# Edits to a nanobody directed at Mini-ribonuclease 3

Target, Mini-ribonuclease 3 from Negativicutes: MEKDLIKTLSPLVLAHVGDAYFSLYVRTRLLQVTHNITHLHDLSAKIVSAPAQAKTYHAIENFLTDDERDTFRRGRNAKSHAPRNATITEYHASTGFEALLGDLFLRKDFTRLDEICELAFKEALTWKI

Starting nanobody (VHH): QVQLVESGGGLVQAGGSLRLSCTASGRDLDLLEMAWFRQAPGKEREFLATVFAHKGRTYYMDSVKGRFTISRDKGKNTVYLQMDSLKPEDTAVYYCTARIIAAPFIEYWGQGTQVTVSS

Co-folded model of the target and the binder:
Amino acid sequence: MEKDLIKTLSPLVLAHVGDAYFSLYVRTRLLQVTHNITHLHDLSAKIVSAPAQAKTYHAIENFLTDDERDTFRRGRNAKSHAPRNATITEYHASTGFEALLGDLFLRKDFTRLDEICELAFKEALTWKI
Amino acid sequence: QVQLVESGGGLVQAGGSLRLSCTASGRDLDLLEMAWFRQAPGKEREFLATVFAHKGRTYYMDSVKGRFTISRDKGKNTVYLQMDSLKPEDTAVYYCTARIIAAPFIEYWGQGTQVTVSS
Repeated sequence: MEKDLIKTLSPLVLAHVGDAYFSLYVRTRLLQVTHNITHLHDLSAKIVSAPAQAKTYHAIENFLTDDERDTFRRGRNAKSHAPRNATITEYHASTGFEALLGDLFLRKDFTRLDEICELAFKEALTWKI
Repeated sequence: QVQLVESGGGLVQAGGSLRLSCTASGRDLDLLEMAWFRQAPGKEREFLATVFAHKGRTYYMDSVKGRFTISRDKGKNTVYLQMDSLKPEDTAVYYCTARIIAAPFIEYWGQGTQVTVSS
């Protein structure tokens, strides 16, 4: 995707892309943990949940660059309503995290995207979801 | 495709230091993300630190930050975990892991090396 077009995308559009990417990443990584479809669904849902993504972002934020944290804040500050199973703060933070991932994906920074997603995955597994 | 051999475990007194080594074969470290985990008796595996293939960026979990240092020697295809200011709660089997950056969903594991920290 052209960099000029990416600049015009709202943070919520970026988060929409990042949500899909992180879900795929997590499901793929979990194939080494379980081949049972019910367990795969349950674990992936926990790791990609708004509470888990919020906790993950705060754990890894010092690993990020200033520009990456700025992209997170754009997503966090975007107007949206929280789902029933998350606080509004958790939901806004998860939107910020997904906006960061969506931005990296659309910019084709796949090396950095993999680094951030893997840290998020390992952090979430350490919490024994 | 990737084999990992850990070494350097043993018995050490609290406050002491130990350096673990992990030699990789099958792929060069330039293509591998390397990490350390540990598992204490009766506990789940715990992620400790990683060193990424690109630029050798490192990340540490808060439980070990400031005490443990991950590093690598590409000439020896070896990654290290320097463990300082050891505490009895650091007693565990330590595992080296690797992911190939072109195939990120497979994680290879070493056999583990025992570290025991006496009080």

The site lay on the target's helices. It included a nonpolar surface formed by I60, F63 and L119, an acidic patch formed by D114, E115 and E118, and the basic residues R29, R112 and K122. The nanobody met it with all three CDR loops and part of its framework. Residues are numbered sequentially along each chain, not by an antibody scheme. Edited residues always belong to the binder, and their contact partners to the target.

All structures and binding effects described here were computed, not measured. Each candidate was made from, and compared with, the running best, initially the starting nanobody.

## CDR1 and the acidic patch

The first candidate combined E33R, F52T and P104E. E33 had formed a salt bridge with target K122 while lying near D114 and E118, F52 had packed on F63, E115 and L119, and P104 had grazed R29 and D114. The edits were predicted to leave the binder holding the target far less tightly. No reliable pose emerged, so the loss could not be traced to any one edit.

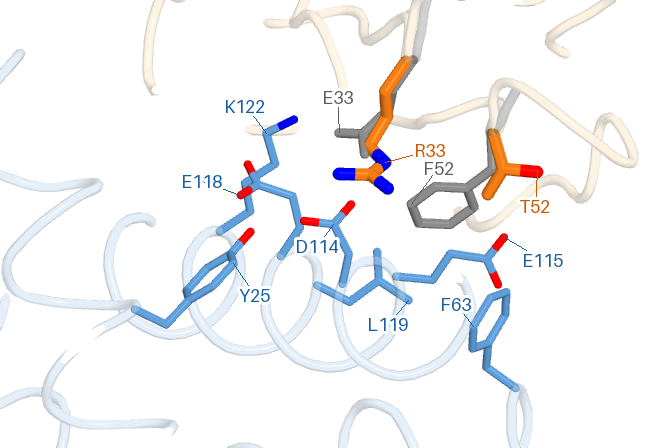
E33R and F52T overlaid on the earlier pose near target F63, E118 and K122, with old side chains gray, new ones orange and target residues blue. In every panel, a dashed line is a polar contact in that particular model; a bond that most other predictions lack is treated as absent in the text.

E33T alone replaced the same glutamate, which sat between attraction to K122 and repulsion from the target's acids. It left the nanobody a stronger predicted binder and became the running best. T33 made no steady contact, and packing was lost between binder F47, H54 and F105 and target L119, T111 and R29, respectively. Relief of repulsion from D114 and E118 may have outweighed these losses and that of the salt bridge.

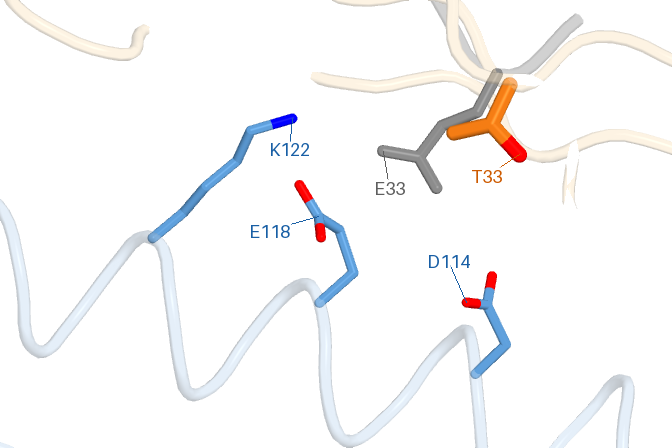
E33T beside target D114, E118 and K122.

## CDR2 and the surface around target F63

Y59G removed a tyrosine that had packed on target I60, F63 and L119 and hydrogen-bonded to E123 and the backbone of A59. Per the model, binding moved sharply downward, and no dependable pose remained. Glycine offers neither a ring nor a hydroxyl and also loosens the backbone, any of which could have contributed.

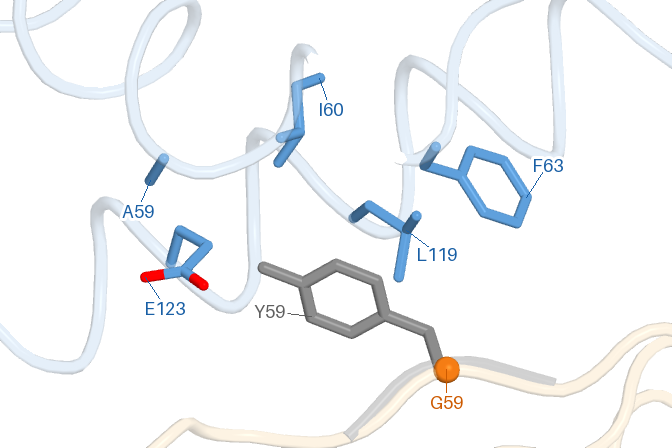
Y59G overlaid on the earlier pose near target A59, I60, F63, L119 and E123.

The next candidate carried F52Y, Y59F and I101T. The aromatics F52 and Y59 had shared target F63 and L119, whereas I101 had no steady partner. With these edits installed, the nanobody was predicted to be a far inferior binder, and its placement was uncertain. Both rings survived, so adding a hydroxyl at one position or removing it from the other may have mattered, although I101T could not be excluded.

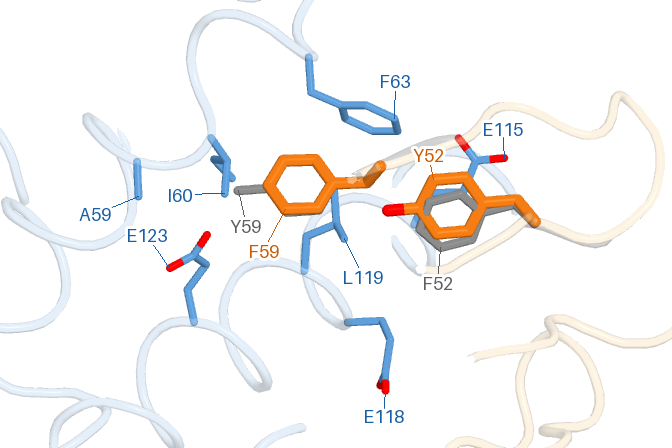
Y59F and F52Y overlaid on the earlier pose near target F63, E115, L119 and E123.

F52N, T58V and F105Y altered the ring lying on target F63 and L119, a threonine that brushed F63, and a CDR3 ring packed on T28. They yielded a binder expected to grip much less firmly than the running best. The model could not settle on a pose. A small polar asparagine would cover nonpolar surface poorly, but its effect was not isolated.

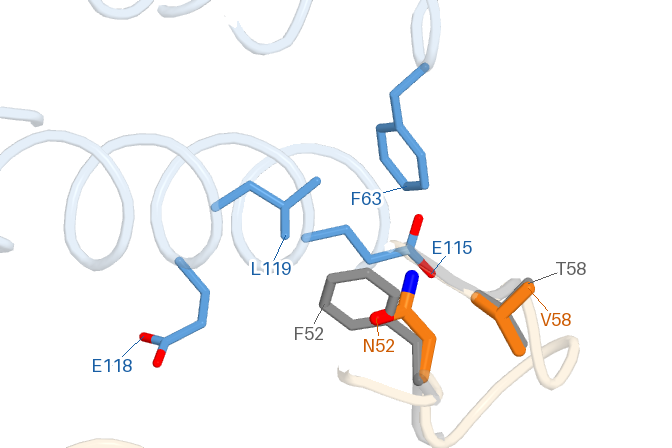
F52N and T58V overlaid on the earlier pose near target F63, E115 and L119.

F52K changed only the phenylalanine resting on target F63, E115 and L119. The computed result was much looser binding, without a credible pose. Although lysine might have paired with E115, the position apparently needed a ring against F63 and L119 more than a complementary charge.

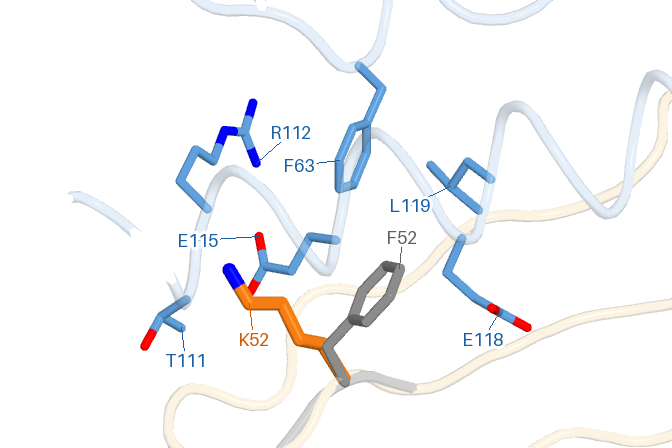
F52K overlaid on the earlier pose near target F63, E115, E118 and L119.

## The loops flanking the charged and nonpolar surfaces

L31I, L32K and I100T replaced residues that had no steady contact with the target. Together they left the nanobody a stronger predicted binder, and all were carried forward in the new running best. K32 packed on target D114 and formed a salt bridge with it, while I31 and T100 remained without partners. Binder H54 regained its packing on T111, and binder R99 lost a hydrogen bond to Y25. The new charge pair was a plausible source of the gain, though K32 was never tested alone.

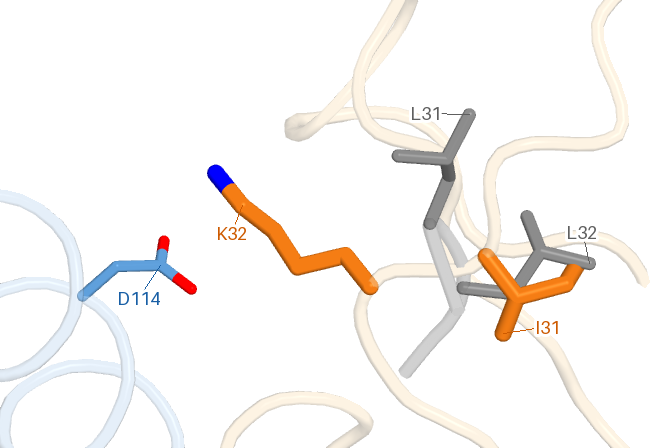
L32K and L31I near target D114.

F52I, Y59H and I106E replaced both CDR2 aromatics, which had covered target F63 and L119, and an isoleucine at the margin of Q32. Modelled binding fell steeply, and no trustworthy pose was found. Smaller side chains at 52 and 59 may have left the nonpolar surface poorly covered, with the added acid's role unresolved.

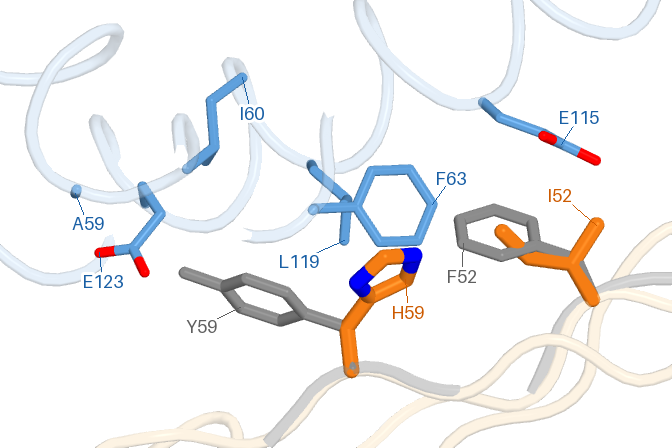
Y59H and F52I overlaid on the earlier pose near target I60, F63, L119 and E123.

F52Y returned alongside R99G and F105V. F52 had lain on target F63, E115 and L119, R99 had formed salt bridges with D114 and E118, and F105 had packed on Y25, T28 and R29. With this set installed, the binder was expected to prove far inferior. Its pose was unresolved. Glycine could not have kept the salt bridges, but either companion edit might also have been harmful.

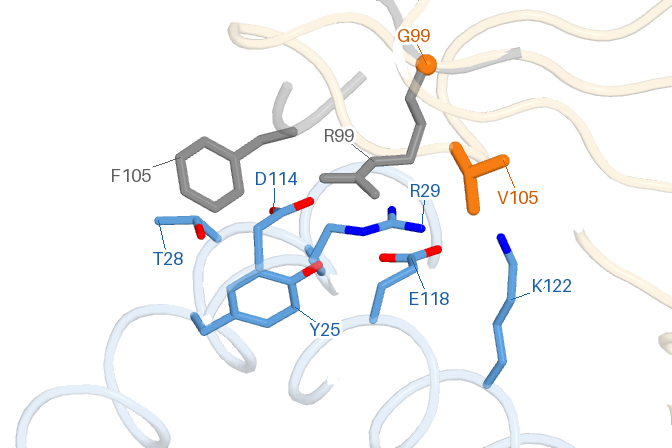
F105V and R99G overlaid on the earlier pose near target Y25, T28, R29, D114 and E118.

T33E put the original glutamate back in place of a threonine with no steady contact. It yielded a binder predicted to grip more firmly, which became the running best. E33 again formed a salt bridge with target K122 and lay near E118, but was no longer close to D114. Binder R99 also came near the like-charged K122. Since removing this glutamate had helped earlier, its value apparently depended on its surroundings: the neighboring K32, now paired with D114, may have eased the repulsion.

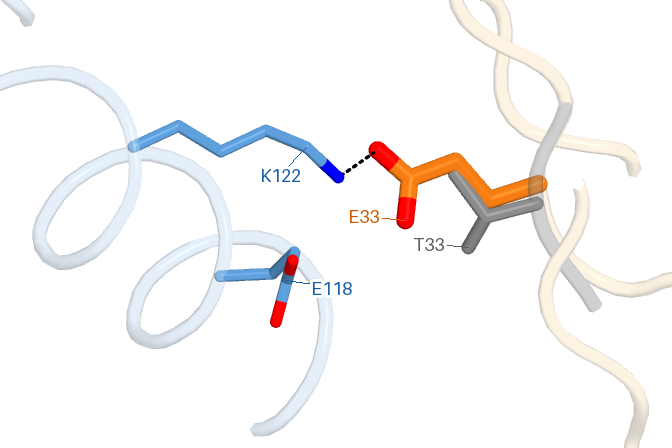
T33E beside target E118 and K122.

## The rim of the interface

F105W enlarged the ring that had packed on target Y25, T28 and R29. The edit was predicted to leave binding about as tight, and it was not kept. W105 packed only on T28 but made a backbone hydrogen bond to R29, perhaps an even trade.

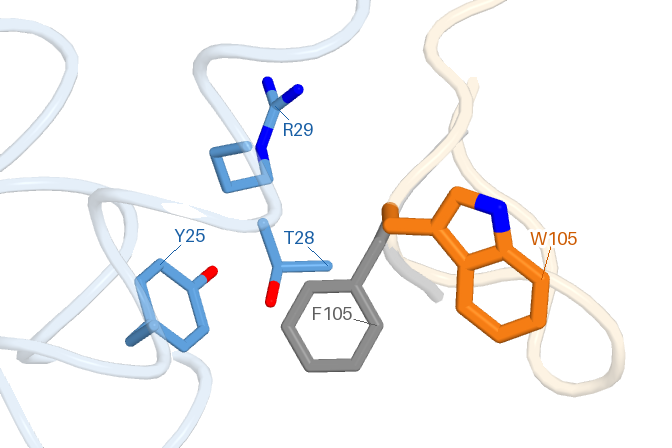
F105W beside target Y25, T28 and R29.

R57V replaced an arginine that had packed on target F63 and R112 and formed a salt bridge with E115. It left a roughly equally good binder in the model, and R57 stayed. V57 touched only F63, and binder F52 lost its packing on L119. Removing the repulsion from R112 may have offset the lost contacts.

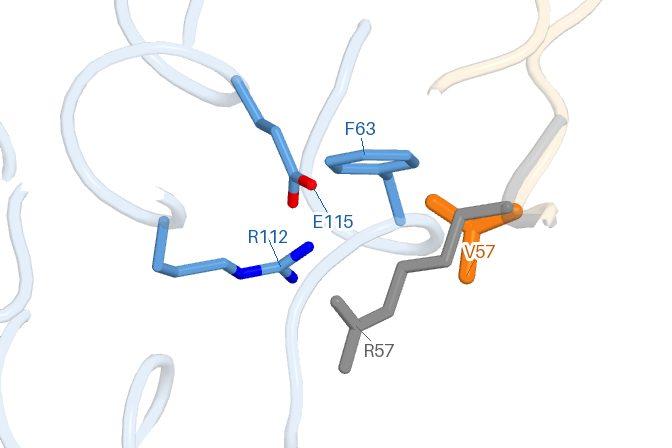
R57V beside target F63, R112 and E115.

H54S shortened a side chain that had rested on target T111. Per the model, binding moved neither clearly up nor down, so the running best stood. S54 only skimmed T111 and E115, suggesting that the histidine's packing had contributed little.

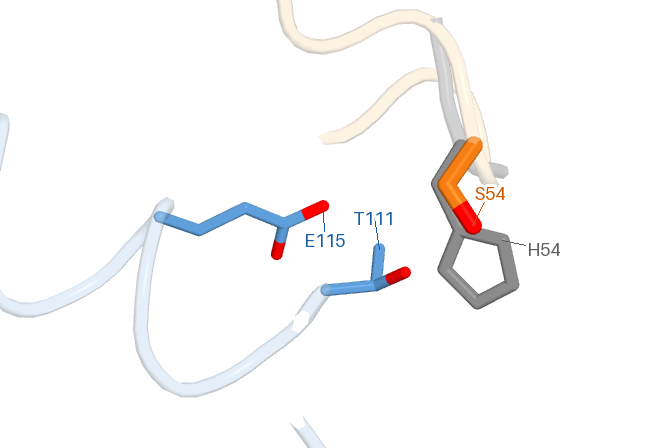
H54S beside target T111 and E115.

D30N, I31L and I106V altered two CDR1 residues without steady partners and the isoleucine that grazed target Q32. With them installed, the binder was computed to be about equivalent, and none was retained. Their contacts were unchanged, as might be expected of conservative edits at the periphery.

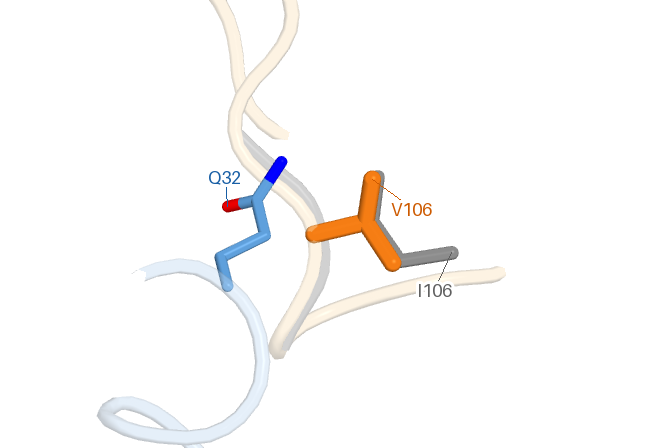
I106V near target Q32.

## CDR2, CDR1 and CDR3 across the site

F52S, R57Y and T58L changed three residues that had touched target F63, with F52 also reaching L119 and both F52 and R57 engaging E115. They yielded a binder with a far weaker predicted grip. S52 packed on and hydrogen-bonded to E115 but reached neither F63 nor L119. Y57 packed on F63 and R112 without the salt bridge, and L58 hardly met F63. Binder H54 gained contacts with E115, and binder F47 a backbone hydrogen bond to T126. These additions apparently could not replace the ring at 52, the likeliest cause given the F52K and R57V results.

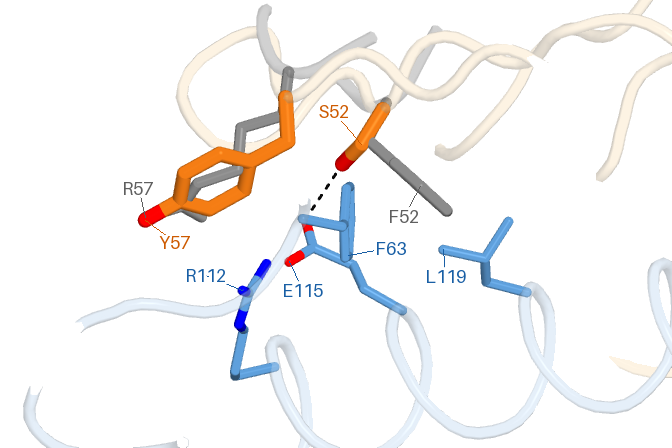
R57Y and F52S beside target F63, R112, E115 and L119.

F52M, Y59F and F105M edited the CDR2 rings on target F63 and L119 and the CDR3 ring on Y25, T28 and R29. The model suggested that they left the binder holding less tightly. M52 kept F63 and E115 but lost L119. F59 packed on A59, I60, F63 and L119 without the tyrosine's hydrogen bonds, M105 kept its predecessor's partners, and binder F47 gained a backbone hydrogen bond to T126. Retained nonpolar character may explain why this decline was milder than with other edits at 52.

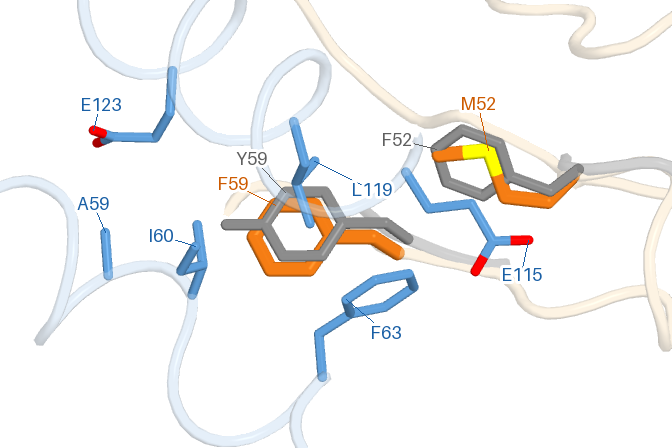
Y59F and F52M beside target A59, I60, F63, E115, L119 and E123.

D30N alone neutralized an aspartate with no steady partner. It left an about equally good predicted binder and was not adopted. N30 likewise made no steady contact, so the charge there appeared unimportant.

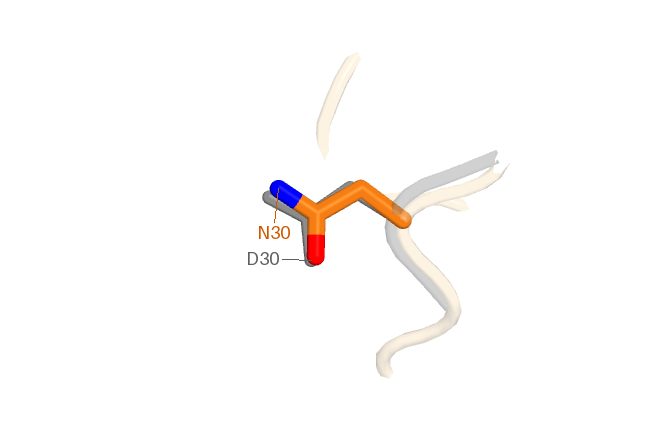
D30N, with no target residue close enough to be drawn.

A35L, R99H and E107D changed an alanine that brushed target K122 and two charged CDR3 residues. R99 had formed salt bridges with D114 and E118. E107 had done so with R29 and K122, and its backbone had hydrogen-bonded to Q32. Modelled binding dropped sharply. H99 packed on E118 and hydrogen-bonded to R29 but formed no salt bridge, D107 kept its charge pairs but lost Q32, and L35 still only brushed K122. The salt bridges from binder E33 to K122 and binder R57 to E115 also disappeared. A shorter, largely neutral residue at 99 may have unsettled this network, although the edits were not separated.

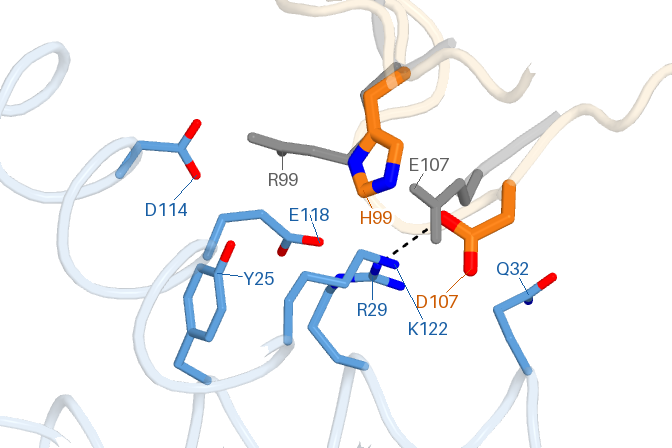
R99H and E107D beside target R29, Q32, D114, E118 and K122.

## The whole interface

The best design overall carried L31I, L32K and I100T, with E33 restored. It had a confidently modelled interface and was predicted to bind far better than the start.

Final sequence: QVQLVESGGGLVQAGGSLRLSCTASGRDLDIKEMAWFRQAPGKEREFLATVFAHKGRTYYMDSVKGRFTISRDKGKNTVYLQMDSLKPEDTAVYYCTARTIAAPFIEYWGQGTQVTVSS

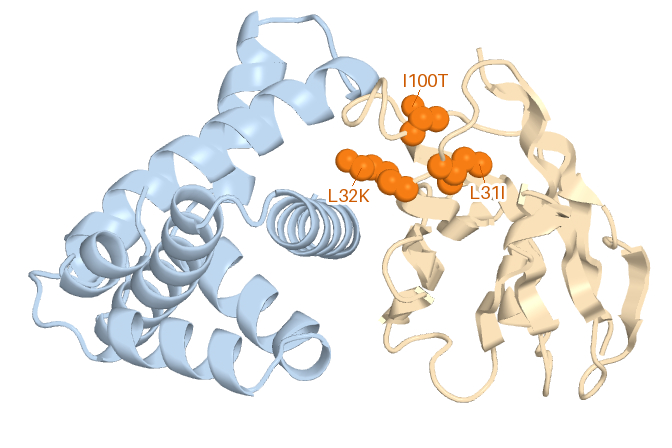
The final complex, with the target pale blue, the binder pale orange and side chains that differ from the start as orange spheres.

The predictions favored a binder with phenylalanine at 52 and tyrosine at 59, covering target F63 and L119, with the tyrosine also hydrogen-bonding to A59 and E123. These positions had the clearest support from single edits. Beside them, the favored design matched the target's charges: K32 and R99 faced the acidic patch, E107 faced R29 and K122, and E33 paired with K122, though it was favored only after the edits that introduced K32. An aromatic at 105 lay on T28, while positions 30, 54 and 57 tolerated the single edits tried. The predictions argued against small, polar or charged residues at 52, glycine at 59, and an acid facing D114 and E118 without a compensating positive charge. Less conclusively, they also disfavored losing the arginine at 99.